A phenylalanine on a strand, with arginines gathered around it, marks this site on an RNA 2',3'-cyclic phosphodiesterase from Balneolales. The binder is a 126-residue nanobody. All the structures and binding outcomes here come from computation, not measurement.

Target: MMRLFTAIAIPDDVREKLASIQPEHPDIRQTPESQIHLTLRFIGETDKTLTRRVLHALTHVAFRPFEITLSGTGCFPNPSSPYVLWAGVRYHPVMGDLYDTMQEELFRTGIPYQNRAFHPHITLGRVRQSEKKRPDEKPPLAPVLEDFLQGEASRFEVTFDVNCFRLYQSRLHSGGAIHHCLREYKAD

Starting nanobody: QVQLVESGGGLVQPGGSLRLSCAASGSDISDAMMGWYRQAPGKQRELVAHILVKGKAIYADSVKGRFTISRDNAKNTVYLQMNSLKPEDTAVYYCNERREYYDYYDDDGYTYKNSWGQGTQVTVSS

Predicted structure:
């Protein structure tokens, strides 16, 4: 079984800028710079046969090159209970069409449509929920989160060209998930 | 614990119609994606139709125009109206409930939970 997702790779210079706004705290696991990406569609667990059908079906996903703007910061599920800290992605109609076409092609392989609305974002960090001990031995988390959501990082904005998307395998590792690129699909 | 009970299967002549029902208990289908799958002897289970929470219905190419999926949230029941049936539609039909959970601990996206019914036989034969 392979755990699959599609994503837009982030250029190295943009990844450096994103890394510069990552919040720092013992209770925040930062996304490694090399793993920063923009997920298009989570596919999930696939066997060998379905994996091969997905690899082929994605060749039918056509799109034109477009410019994407990353803008602002946020969190999931909400600021009162933040688990995922992210950089925002400004809507672009070509990206919406890419996602929709990708859903149609994946459906032809037997993969159901994703029920949730497409909400593009770039994960920069995750808040650890397991506290082993004494909060008084750590700096407080709340000011770091407030600064990320409302401070200078929240005014972050950068633009880059999208010329391809990639299919990744996600594999568990002792230090977190590791992503392996299985194939790259170029824009027209 | 989620239980899905299919009914409405049977023997029908080519060109005929059947309506499958799937009654759910232990779960509120109004916030889940519901679907129908089928499995013919010696073949893999295949997706027939699903209906999103917001009501969009999606169909396999082989059944488009002939089958209609619908839901009645008040009865906690999902339906598959099957018209213009063909021998190729002969299979065991399974109801599916699929729930998506964002994986706040995994960089890759979502965790899925699938619940399945026991199936109802549909046979299209003269």
């Amino acid at each position: 079984m392979m755990r699959l997702f599609t994503a837009i790779a982030i250029p190295d210079d943009v990844r450096e800028k994103l890394a510069s706004i990552q919040p720092e705290h013992p209770d925040i696991r930062q996304t490694p710079e090399s793993q920063i990406h923009l997920t298009l569609r989570f596919i999930g667990e696939t066997d060998k046969t379905l994996t091969r059908r997905v690899l082929h079906a994605l060749t039918h996903v056509a799109f034109r090159p477009f410019e994407i703007t990353l803008s602002g910061t946020g969190c999931f599920p909400n600021p009162s209970s933040p688990y995922v800290l992210w950089a925002g992605v400004r809507y672009h109609p070509v990206m919406g069409d890419l996602y929709d076409t990708m859903q149609e092609e994946l459906f032809r392989t037997g993969i159901p449509y994703q029920n949730r609305a497409f909400h593009p974002h770039i994960t920069l960090g995750r808040v650890r929920q397991s506290e082993k001990k004494r909060p008084d031995e750590k700096p407080p988390l709340a000011p770091v989160l407030e600064d990320f959501l409302q401070g200078e990082a929240s005014r972050f904005e950068v633009t880059f060209d999208v010329n391809c998307f990639r299919l990744y395998q996600s594999r568990l590792h002792s230090g977190g998930a590791i992503h392996h690129c299985l194939r790259e699909y170029k824009a027209d | 614990q989620v239980q899905l009970v299919e009914s409405g299967g049977g023997l029908v002549q080519p060109g005929g119609s059947l309506r499958l029902s799937c009654a759910a208990s232990g779960s509120d289908i109004s916030d889940a994606m519901m679907g129908w799958y089928r499995q013919a002897p010696g073949k893999q289970r295949e997706l027939v139709a699903h209906i999103l929470v917001k009501g969009k219905a999606i169909y396999a190419d082989s059944v488009k125009g002939r089958f209609t999926i619908s839901r009645d949230n008040a009865k906690n029941t999902v339906y598959l109206q099957m018209n213009s049936l063909k021998p190729e539609d002969t299979a065991v039909y399974y109801c599916n409930e699929r729930r998506e959970y964002y994986d706040y601990y995994d960089d890759d996206g979502y965790t899925y939970k699938n619940s399945w019914g026991q199936g109802t036989q549909v046979t299209v034969s003269s």

Numbering runs sequentially along each chain, with no antibody scheme. At the start, the binder's acidic, tyrosine-rich CDR3 meets that phenylalanine, Phe42, and the target's Arg3, Arg29 and Arg126. CDR2 and the nearby framework lie against the target's Phe107 and the loop from Pro112 to Asn115. Each step modifies the working design, meaning the best one so far.

Step 1 is R98Y+D107G, both in CDR3. The binder's Arg98 rests on the target's Pro112, and its Asp107 forms salt bridges with the target's Arg29 and Arg126. The predicted effect is a large impairment, with no reliable pose. Glycine gives up the charge that suits those arginines, but either substitution could be responsible.

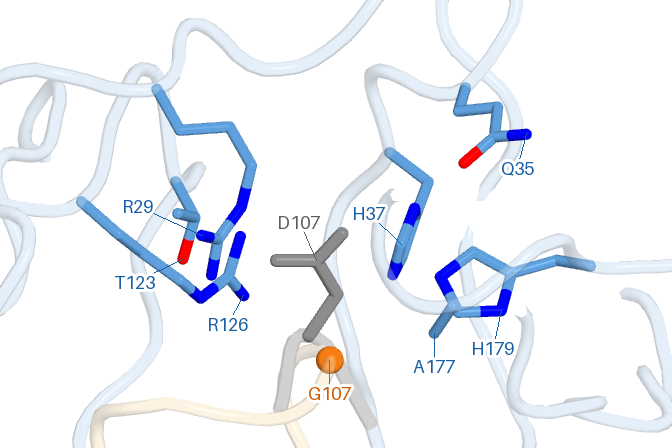
D107G near the target's Arg29, His37 and Arg126, with the old side chain gray, the new one orange and target residues blue. In every panel, a dashed line is a polar contact in that particular model; the description keeps to bonds found in a majority of the models.

Step 2, Y110G, strips a CDR3 ring that lies against the target's Phe42 and Arg116. Given this substitution, the model expects greatly diminished binding and cannot place the nanobody with confidence. Glycine leaves that surface uncovered and probably loosens the loop too.

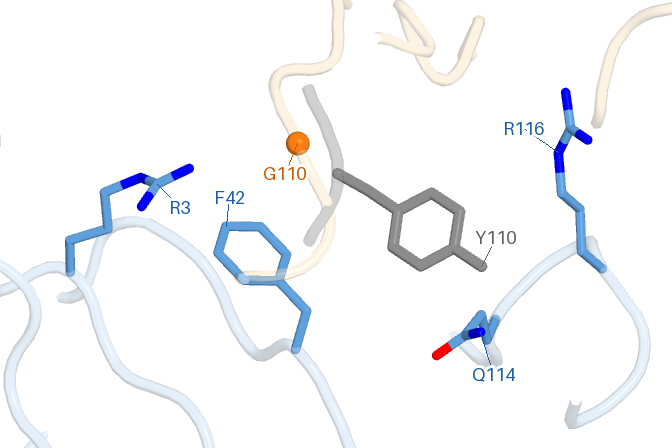
Y110G beside the target's Phe42, Gln114 and Arg116.

Step 3, Y110D, trades the same ring on the target's Phe42 and Arg116 for a carboxylate. The prediction places it far below the working design, again without a dependable pose. An acid might seem a good partner for arginine, but the position apparently needs bulk against the phenylalanine.

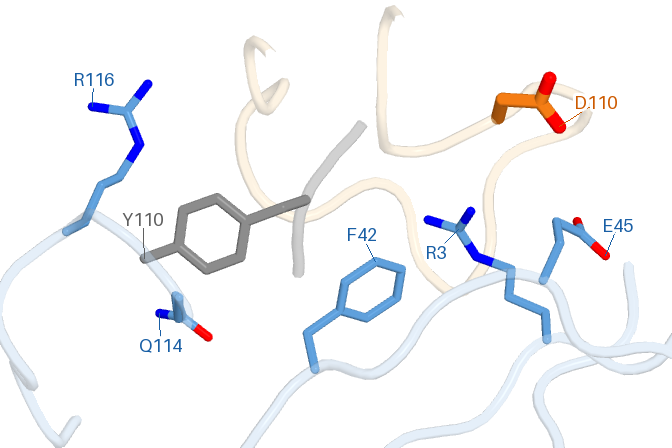
Y110D laid onto the earlier pose, near the target's Arg3, Phe42 and Arg116.

Step 4 is L52P+D107F. Leu52, in the binder's CDR2, only grazes the target's Tyr113 and Asn115, while Asp107 pairs with the target's Arg29 and Arg126. Set against the working design, the variant's predicted binding is far inferior, and no convincing complex emerges. Proline may distort CDR2 and phenylalanine cannot form salt bridges, though their effects are inseparable here.

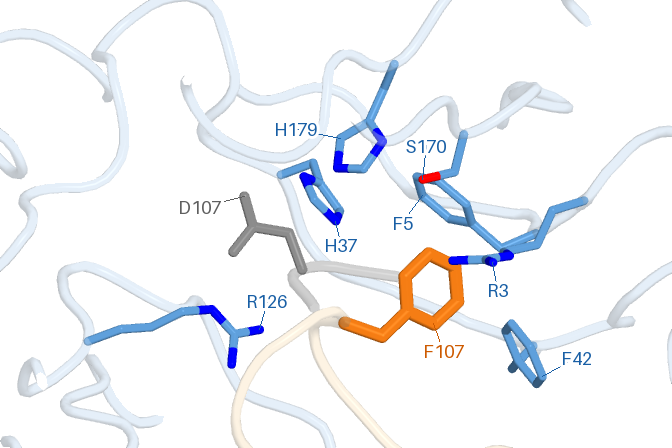
D107F among the target's Arg3, Phe5, Phe42 and Arg126.

Step 5 is Y105W+Y110L. The binder's Tyr105 leans on the target's Gln129, and its Tyr110 on the target's Phe42 and Arg116. Predicted affinity worsens. Trp105 spreads over the target's Val127, Arg128 and Gln129, while Leu110 keeps Phe42 and exchanges Arg116 for Gln114. Among other changes, the binder's Asp107 loses its salt bridge to the target's Arg29. Leucine may be a partial stand-in for the ring, since the loss is milder than with glycine or aspartate, but the tryptophan confounds that comparison.

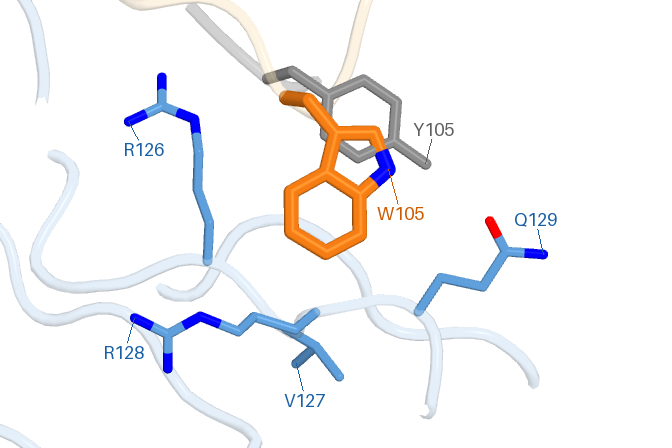
Y105W alongside the target's Arg126, Val127, Arg128 and Gln129.

Step 6 is R98Y+D106Q. The binder's Arg98 sits on the target's Pro112, and its Asp106 has a salt bridge to the target's Arg3 and a backbone hydrogen bond to Arg126. If this pair goes ahead, the working design is expected to remain much the better binder. The variant has no trustworthy pose. Neutralizing an acid among arginines could be costly, but so could the tyrosine.

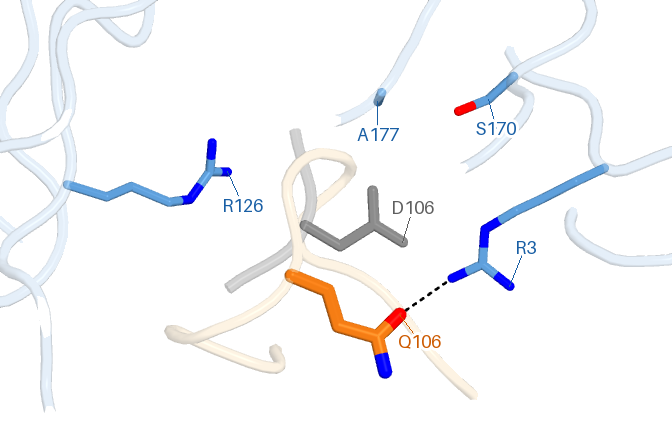
D106Q near the target's Arg3, Arg126 and Ser170.

Step 7, Y112M, replaces a CDR3 tyrosine that just brushes the target's Phe42, Ile43 and Gly44. A large impairment is predicted, with the binding mode unresolved. Such light contacts don't explain it, though the ring may help shape CDR3.

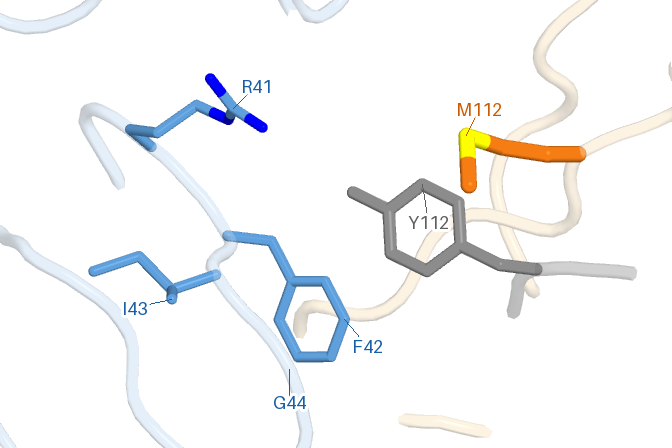
Y112M next to the target's Phe42, Ile43 and Gly44.

Step 8 tests R98Y alone, changing the side chain on the target's Pro112. The model expects sharply diminished binding and finds no credible pose. This substitution could therefore account for steps 1 and 6 by itself. Tyrosine often stacks well on proline, so perhaps the wider ring fits badly in this particular arrangement.

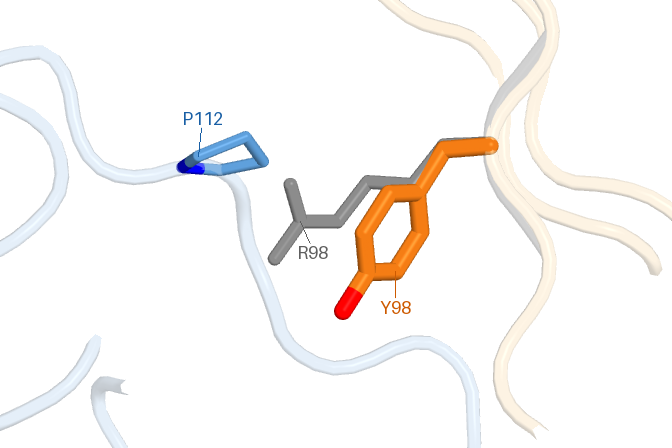
R98Y laid onto the earlier pose, beside the target's Pro112.

Step 9 is I58Y, at a CDR2 residue nestled against the target's Phe107 and Tyr113. The prediction puts it far above the working design, so it is carried forward. Tyr58 keeps both partners, and a broad ring plausibly covers this aromatic patch better than a branched side chain. Elsewhere, the binder's Leu47 gains contact with the target's Gly110 and Pro112, and its Glu100 swaps a backbone hydrogen bond to the target's Arg116 for a salt bridge.

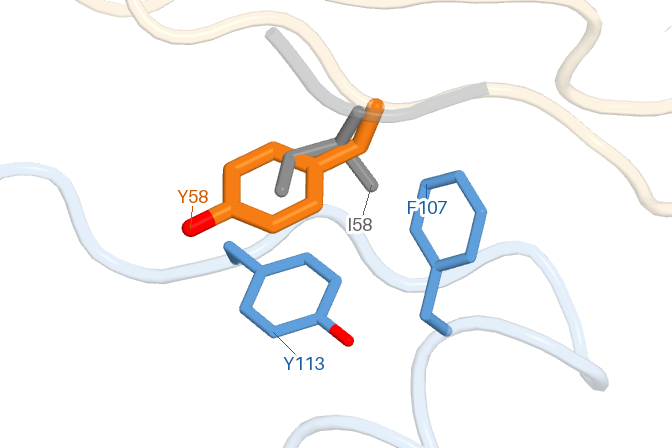
I58Y against the target's Phe107 and Tyr113.

Step 10 brings R98Y into the I58Y design, where the binder's Arg98 touches the target's Pro112 and sits near the like charge of Arg41. Compared with the working design, its computed binding is far inferior, with no secure pose. Any relief from repulsion seems insufficient to pay for the ring in this arrangement.

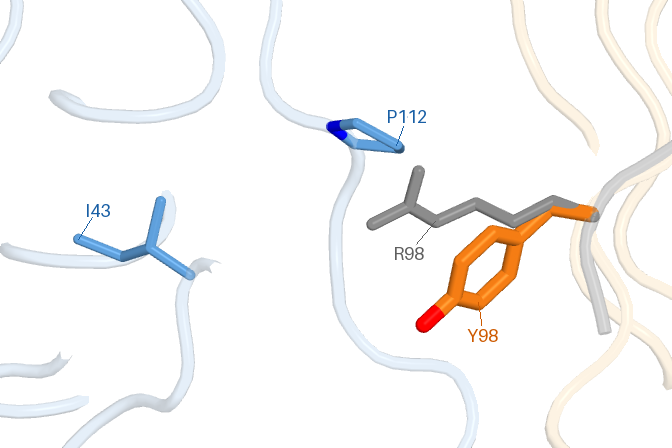
R98Y laid onto the earlier pose, near the target's Ile43 and Pro112.

Step 11, Y105N, shrinks a CDR3 residue that now contacts the target's Tyr83 and Gln129. Predicted affinity is about the same, and the working design stays as it is. Asn105 hardly reaches Gln129, which suggests the ring's packing contributes little in this pose.

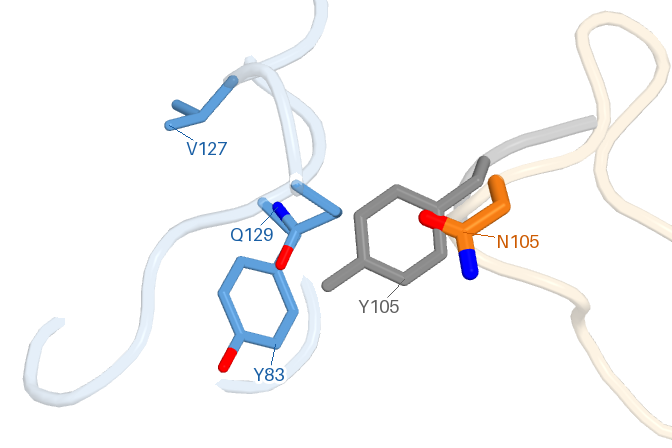
Y105N near the target's Tyr83, Val127 and Gln129.

Step 12 is L52N+D107E. The binder's Leu52 now lies on the target's Asn115, and its Asp107 bridges the target's Arg29 and Arg126 and hydrogen-bonds to the Ala177 backbone. With both substitutions, the working design is expected to stay far ahead, and the variant cannot be placed reliably. The charge survives, so the cause may be glutamate's extra length, the loss of leucine, or both.

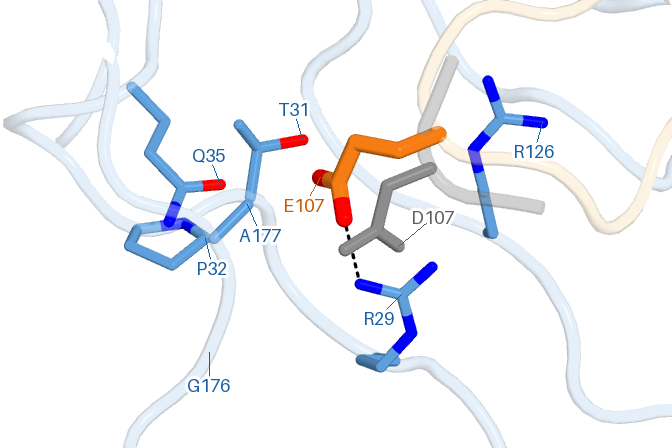
D107E among the target's Arg29, Arg126 and Ala177.

Step 13, L52W, enlarges the CDR2 side chain resting on the target's Asn115. The forecast is a large impairment, with no settled pose. The indole may be too big for the space beside that loop.

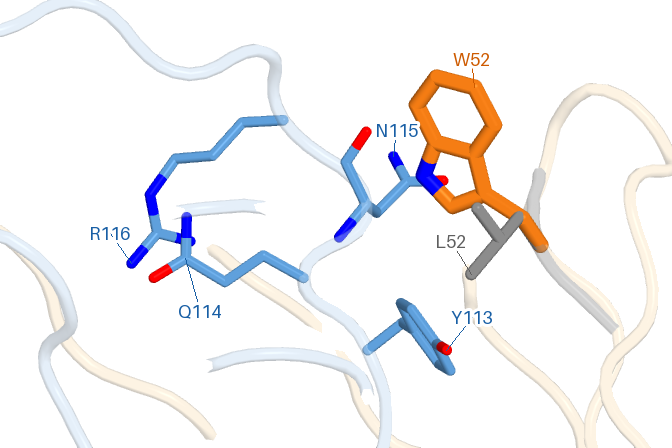
L52W laid onto the earlier pose, along the target's Tyr113, Gln114 and Asn115.

Step 14 is L52N+Y112R. The binder's Leu52 contacts the target's Asn115, while its Tyr112 now lies on the target's Phe42 and hydrogen-bonds to that residue's backbone. The model expects much weaker binding and offers no firm pose. Arginine would bring positive charge toward the target's Arg41 and Arg116, although the asparagine may matter as much.

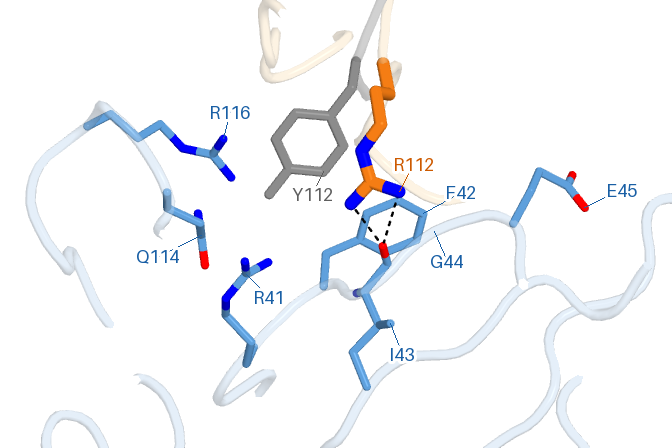
Y112R near the target's Arg41, Phe42 and Arg116.

Step 15 is R98Y+D108E. The binder's Arg98 sits on the target's Pro112, close to Arg41. Its Asp108 forms a salt bridge with the target's Arg3, touches Phe42, and hydrogen-bonds to Ser170 and His179. The prediction ranks the pair above the working design, and both substitutions are kept.

The pose shifts. Glu108 now bridges the target's Arg29 and Arg126, packs against Leu172, Gly176 and Ala177, and holds Arg3 through a backbone hydrogen bond. Tyr98 lies on the target's Pro112, and the binder's framework Tyr37 gains a hydrogen bond to the backbone of the target's Gly110, while the binder's Glu100 loses its salt bridge to the target's Arg116. Since R98Y alone fares so poorly on the same background, the longer acid probably permits an arrangement that accommodates the ring. D108E is untested alone, so the gain belongs to the pair.

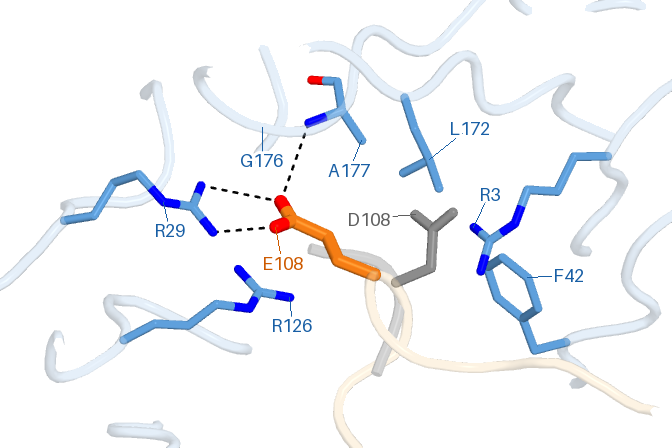
D108E among the target's Arg3, Arg29, Arg126 and Ala177.

Step 16 makes L52N by itself, at a leucine still in contact with the target's Asn115. Measured against the working design only in prediction, its binding is far inferior, and no pose is well supported. Asparagine is close to leucine in size, so nonpolar character seems to matter. It may also explain steps 12 and 14, though those use an earlier background.

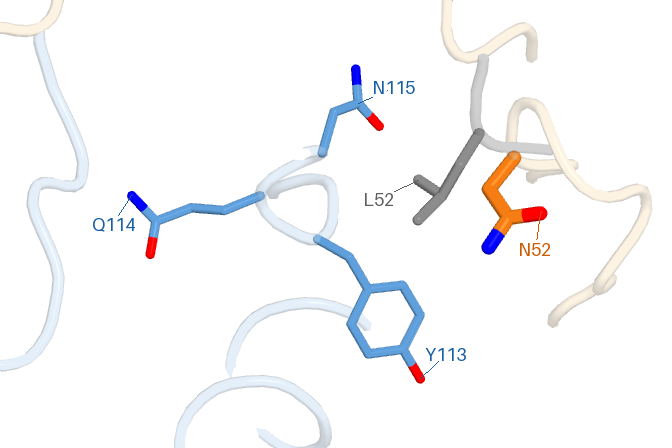
L52N beside the target's Tyr113, Gln114 and Asn115.

Step 17 is M33N+D106Y. Met33, in the binder's CDR1, rests on the target's Asn115, and its Asp106 now hydrogen-bonds to the target's Tyr83 and forms a salt bridge with Arg126. Predicted affinity worsens greatly, leaving no usable pose. A nonpolar contact and a charge pair are removed together, so neither can be singled out.

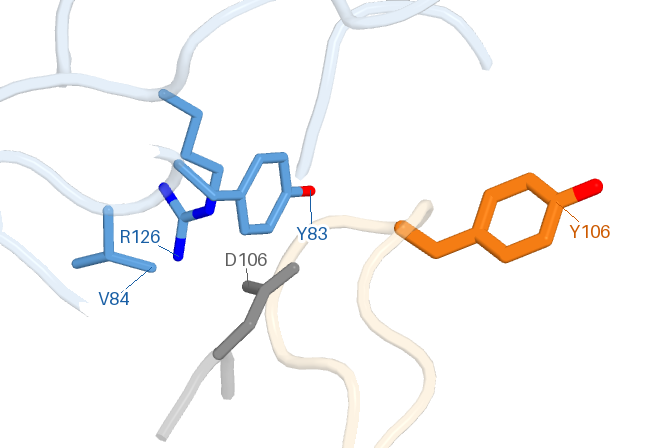
D106Y laid onto the earlier pose, near the target's Tyr83, Val84 and Arg126.

The best design overall is I58Y+R98Y+D108E, with a confidently modelled interface and far better predicted binding than the start.

Final nanobody: QVQLVESGGGLVQPGGSLRLSCAASGSDISDAMMGWYRQAPGKQRELVAHILVKGKAYYADSVKGRFTISRDNAKNTVYLQMNSLKPEDTAVYYCNEYREYYDYYDDEGYTYKNSWGQGTQVTVSS

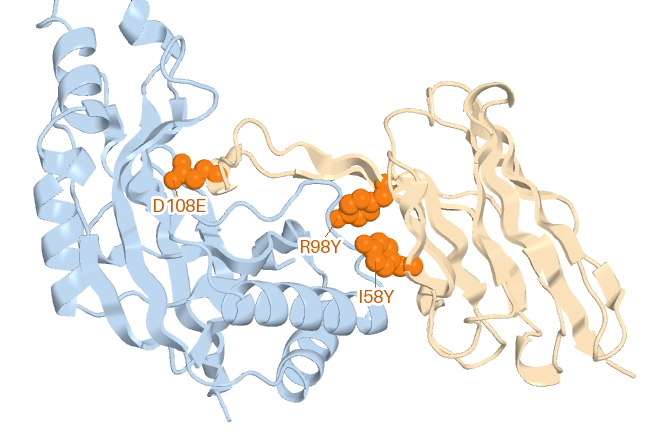
The whole final complex, with the target pale blue, the binder pale orange and side chains that differ from the start as orange spheres.

For this target, the predictions favor acids facing the arginines and rings on the nonpolar patches. The binder's Asp106 and Glu108 engage the target's Arg126, with Glu108 also reaching Arg29, while the binder's Asp107 ends up hydrogen-bonded to the target's Thr39. No acid is changed in isolation, so their individual worth is uncertain. The clearest gain is tyrosine at binder position 58, against the target's Phe107 and Tyr113. The binder's Tyr110 and Tyr112, along the target's strand from Phe42 to Glu45, are best left as tyrosines, and position 52 favors a mid-sized nonpolar leucine against the target's Asn115.

The predictions argue against glycine or aspartate at binder position 110, methionine at 112, tryptophan or asparagine at 52, and tyrosine at 98 unless Glu108 accompanies it. Position 105 tolerates asparagine in the earlier pose, but in the final one its ring lies against the target's Phe76, His119 and His121, so that freedom may not carry over.